# Mutating a minibinder against an ESAT-6-like protein

The binder covers a largely helical surface of an ESAT-6-like protein from Actinomycetes, where tryptophans lie among charged and polar side chains, next to a loop.

Target sequence: MAHSFDELVEIQRAANQAHNRVEELRDSYGPPASSTWTGEQTETWETAWRAWRDLARDVQTAVTEHAQEQGQSRHEVEEALKKAVRHGYEA

Starting 90-residue minibinder: MSEYYRLLNNPSEEDIDEFIKFLKKEFKKNGLKFSKKLEKKIRKVLKKYKNPHKAFLIVMVIMEAVGFDHTQDALSILDTIEEVFFGLED

All structures, and all gains or losses in binding, are computed rather than measured. Each step mutates the template, the best binder so far, and is compared with it.

## 1. Q72E

Q72E is predicted to weaken binding. Binder Q72, in helix 5, hydrogen-bonds to target Q12, whereas the mutant cannot be placed reliably on the target. Glutamate adds a charge and cannot donate a hydrogen bond, either of which may matter.

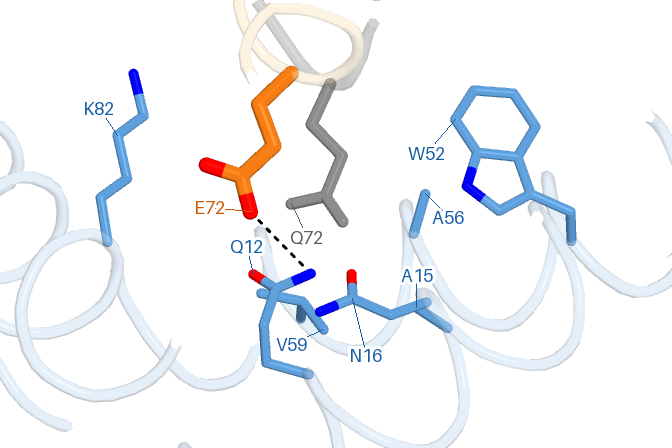
Q72E near target Q12, A56 and K82, with the old side chain in gray, the new one in orange and target residues in blue. These views use one predicted model apiece and draw its polar contacts as dashes; only those that persist from model to model count as bonds in the text.

## 2. L57H+V59I+F68R

With L57H+V59I+F68R, the modelled interface deteriorates sharply. In the template, helix 4 sets L57 against target P32 and V59 against target W45 and W49, while loop residue F68 rests on target N16 and H19. The mutant has no dependable pose, and blame cannot be assigned to one mutation.

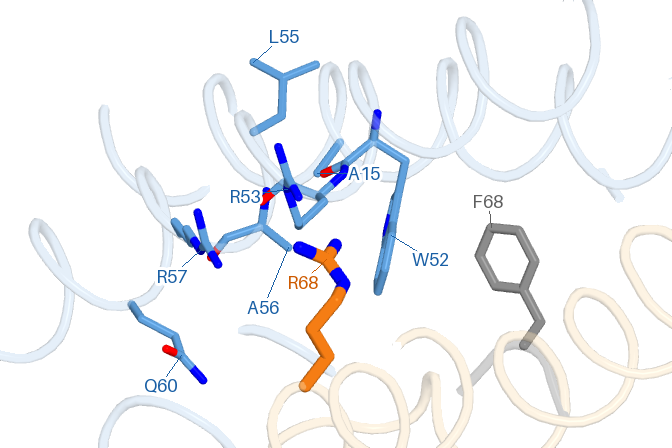
F68R, with the variant overlaid on the earlier design's pose, and target A15, W52, R53 and R57.

## 3. F68Q

F68Q underperforms in silico. Glutamine replaces the ring that covers target N16 and H19, and the binder's placement becomes uncertain. Polarity alone apparently does not make up for that packing.

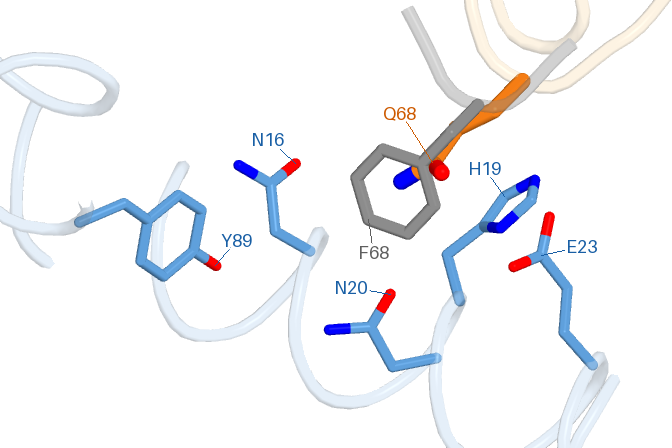
F68Q beside target N16, H19, N20 and E23.

## 4. F68L

F68L is also predicted to weaken binding, again without a trustworthy pose. Leucine stays hydrophobic, but may lack the reach or flat face to cover target N16 and H19.

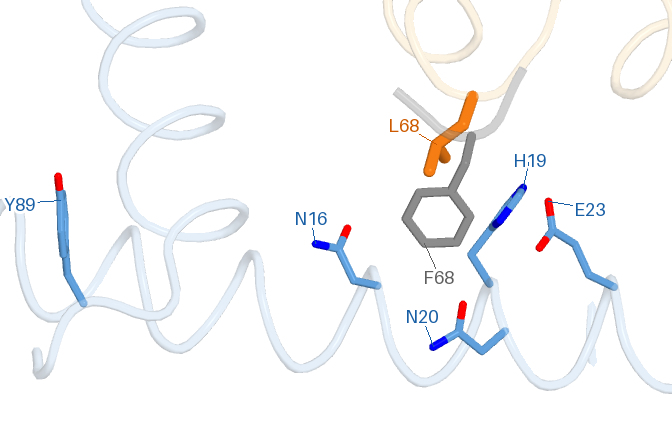
F68L beside target N16, H19, N20 and E23.

## 5. P52R+L57H+F68R

P52R+L57H+F68R outperforms the template in silico and replaces it. Binder R68 keeps the packing on target H19, hydrogen-bonds to the target's N16 backbone and N20, and forms a salt bridge with target E23. Its length and charge seem suited to this polar patch. Binder H57 touches target W37 as well as P32, while position 52, in helix 4, has no persistent contact before or after.

Step 2 shares L57H and F68R, so the contrast implicates adding P52R, omitting V59I, or both.

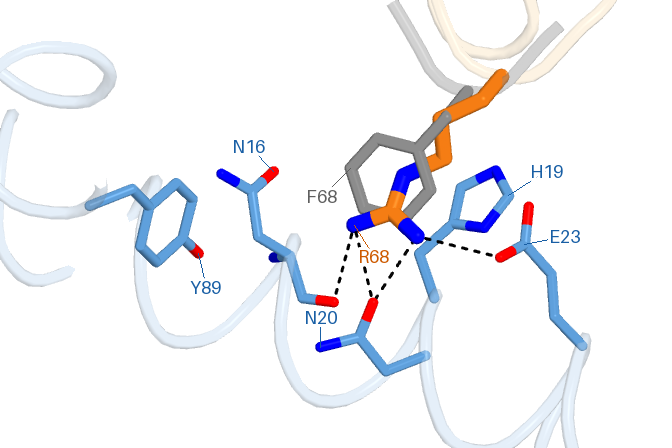
F68R with target N16, H19, N20 and E23.

## 6. F56M+R68S+E82Q

The modelled interface deteriorates with F56M+R68S+E82Q. In helix 4, M56 keeps target W45 but trades E46 and W49 for T42. Binder S68 only grazes target H19, giving up arginine's polar network. In helix 5, Q82 replaces salt bridges to target R50 and R53 with a hydrogen bond to R53. Any of these losses could contribute.

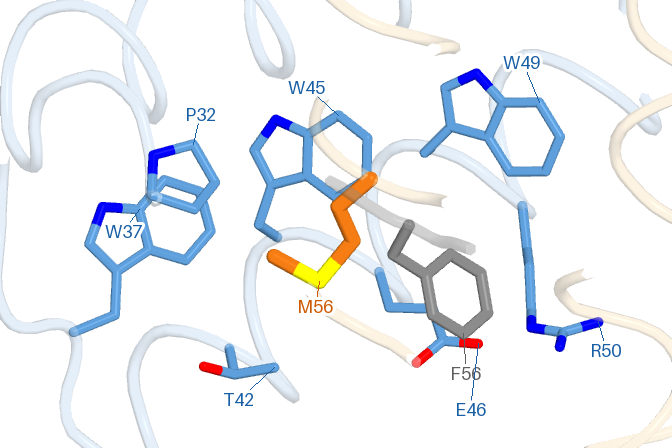
F56M with target T42, W45, E46 and W49.

## 7. L78F

L78F is predicted to strengthen binding and is carried forward. Both side chains pack from helix 5 against target W49 and W52, but an aromatic ring plausibly covers these tryptophans more fully. Nearby, binder Q72 and L75 gain contact with target A56 and Q60, respectively, while binder E82 leaves W49.

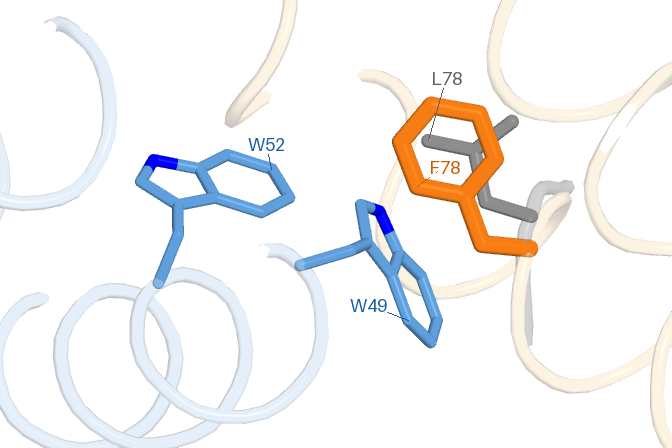
L78F beside target W49 and W52.

## 8. F22I+T71A

The modelled interface improves with F22I+T71A, which becomes the template. Position 22, in helix 2, has no lasting target contact with either residue. In helix 5, A71 keeps target W52 but loses threonine's hydrogen bond and packing with target H19. Binder H53 gains target G39, and binder E82 regains target W49. The hydrogen bond appears dispensable, though neither mutation can be credited alone.

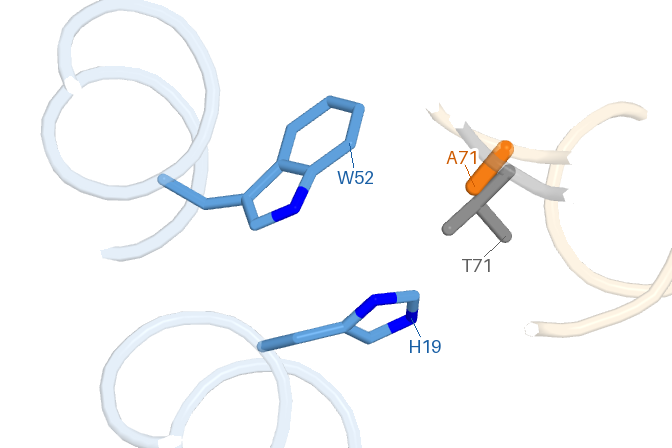
T71A with target H19 and W52.

## 9. D69W

D69W underperforms in silico. Tryptophan in this binder loop packs against target K82, which aspartate scarcely reaches. Elsewhere, binder Y49 and H57 lose hydrogen bonds to the target's W37 backbone and T42, respectively, and binder F56 leaves target R50. The added bulk may shift the binder at the expense of existing contacts.

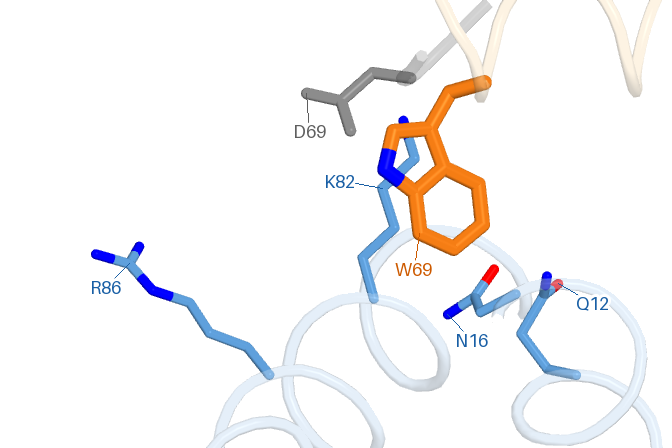
D69W near target Q12, N16, K82 and R86.

## 10. E64Q

Predicted binding weakens with E64Q. Binder E64, in helix 4, packs against target R26 and forms a salt bridge with it, whereas glutamine hardly touches it. The two are similar in size, so the lost charge is the likely cause.

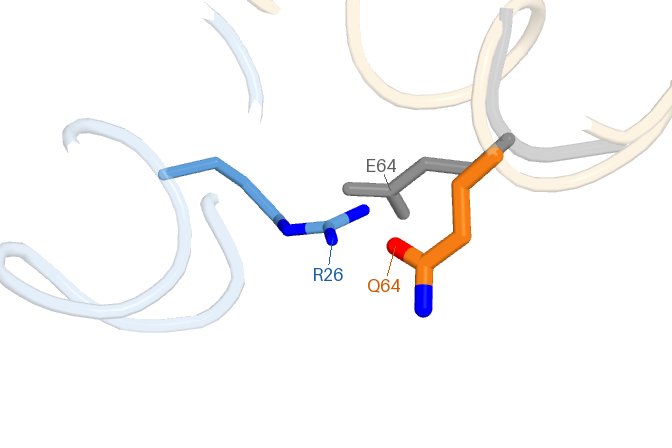
E64Q beside target R26.

## 11. D79T

With D79T, the modelled interface deteriorates. A salt bridge from helix 5 to target R57 becomes a hydrogen bond, suggesting that this arginine also prefers an acidic partner.

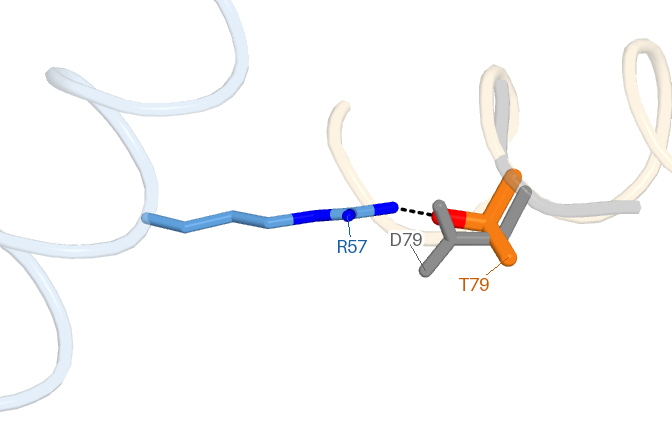
D79T beside target R57.

## 12. M60Y

M60Y is predicted to weaken binding. From helix 4, methionine packs against target R26, P32, W37 and W45. Tyrosine keeps these and adds target P31, but binder H53 loses target G39. The rigid ring may be too bulky for this site.

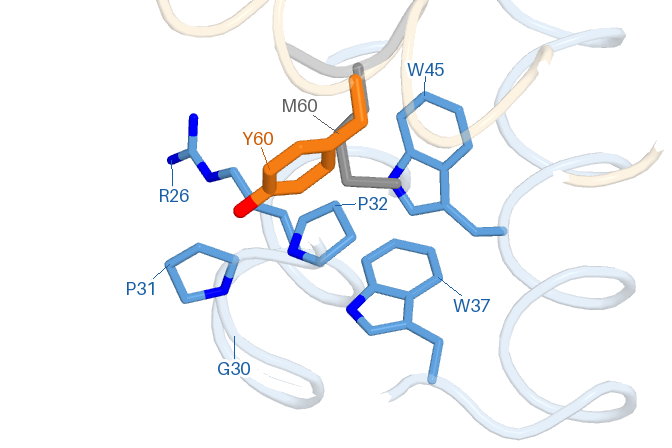
M60Y among target R26, P31, P32, W37 and W45.

## 13. F78L

F78L, which reverses step 7, underperforms in silico. Leucine still touches target W49 and W52, but binder K44, K48 and Y49 lose contacts with the target loop at A33, P32 and W37, respectively. Phenylalanine may help seat the whole binder.

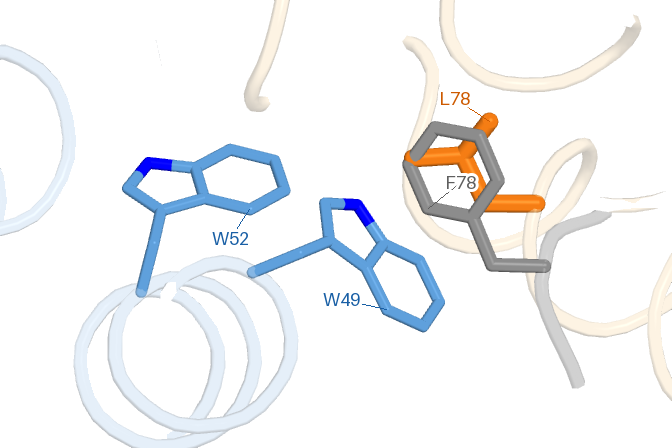
F78L beside target W49 and W52.

## 14. M60I+F78L

The modelled interface deteriorates with M60I+F78L. Both positions keep their partners, but binder Y49 loses its hydrogen bond to the target W37 backbone, and binder F56 and M63 leave target R50 and W45, respectively. F78L is unfavorable alone, so isoleucine's own effect is unresolved.

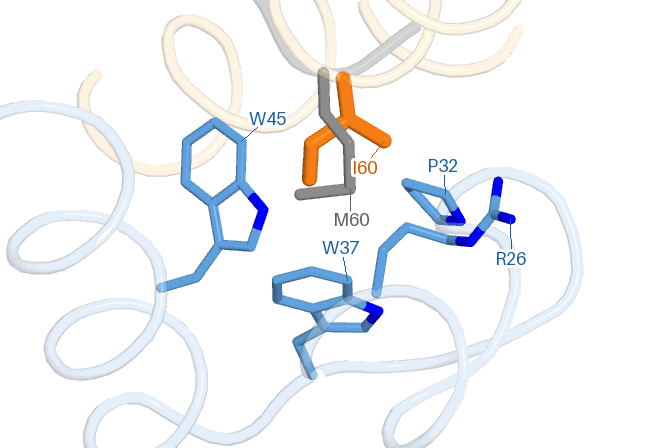
M60I among target R26, P32, W37 and W45.

## 15. V59I+M60Y

V59I+M60Y is predicted to weaken binding. Binder I59 keeps valine's partners, target W45 and W49, while Y60 again adds target P31 and binder H53 again loses target G39. Binder E64 also parts from target R26. Crowding along helix 4 is plausible, but M60Y already underperforms without V59I.

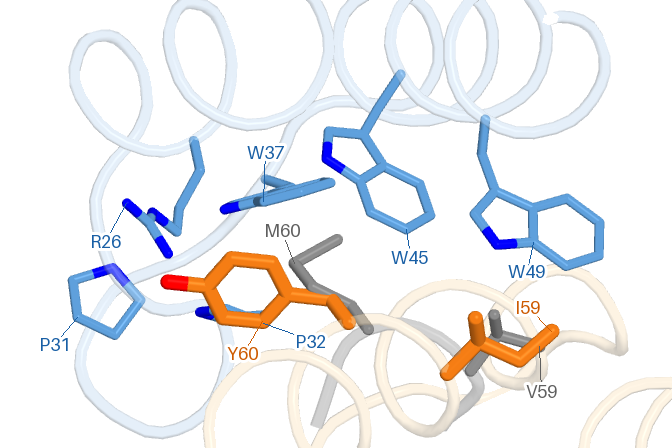
V59I+M60Y with target R26, P31, P32, W37, W45 and W49.

## 16. E64S+L75E+E82V

E64S+L75E+E82V underperforms by a wide margin in silico and yields no reliable pose. It removes the acids that pair with target R26, R50 and R53. It also puts a charge in helix 5 where leucine packs against target W52, R53, A56, R57 and Q60. Lost salt bridges and lost hydrophobic packing may both contribute.

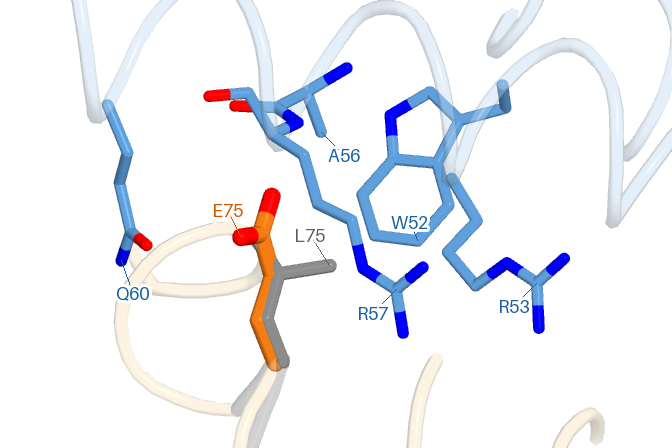
L75E, with the variant overlaid on the earlier design's pose, and target W52, R53, A56, R57 and Q60.

## 17. M60A

M60A is predicted to strengthen binding and is retained. Alanine gives up target R26 but still touches P32, W37 and W45. Binder K41 gains target A33, and binder V61 gains target P32 and A33, although binder K48, Y49 and H57 lose hydrogen bonds. A small side chain may let helix 4 settle against the target loop, consistent with tyrosine's poorer result.

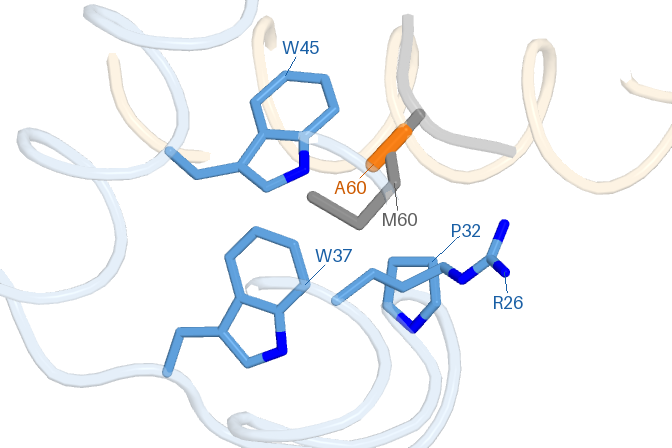
M60A among target R26, P32, W37 and W45.

## The resulting design

The best design carries F22I+P52R+L57H+M60A+F68R+T71A+L78F. It far outperforms the starting binder in silico, and its interface is predicted with confidence.

Final sequence: MSEYYRLLNNPSEEDIDEFIKILKKEFKKNGLKFSKKLEKKIRKVLKKYKNRHKAFHIVAVIMEAVGRDHAQDALSIFDTIEEVFFGLED

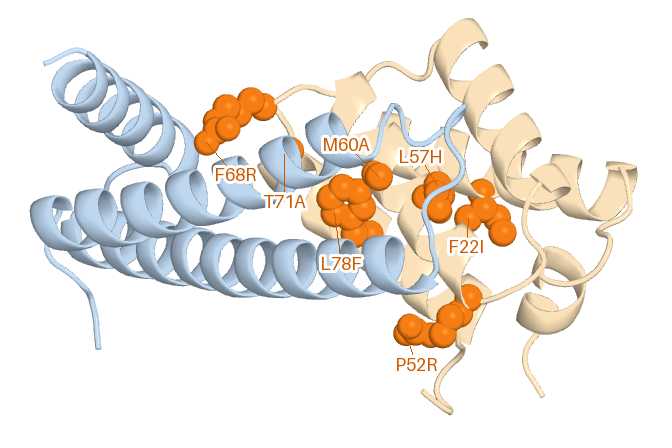
The whole final complex, with the target in pale blue, the binder in pale orange and side chains that differ from the start as orange spheres.

## What the predictions favor

The predictions favor a hydrophobic center over target W45, W49 and W52, supplied by binder F56, V59, M63, A71, L75 and F78. Size preferences are local: position 78 does better with an aromatic ring than with leucine, whereas position 60 does best with alanine, flanked by binder H57 and V61 against the target loop.

Around this center, they favor complementary charge. Binder D79 pairs with target R57, and binder E82 with target R50 and R53. Glutamate beats glutamine at position 64, although its salt bridge to target R26 is not seen in the final model. Binder R68 suits the target's N16, H19, N20 and E23 patch, though it is never tested alone, and binder Q72 is best left neutral near target Q12.

The models argue against large aromatics at binder positions 60 and 69, glutamine, leucine or probably serine at 68, and neutralizing the acids that face target arginines. An extra contact is not favored when it comes at the cost of the fit elsewhere.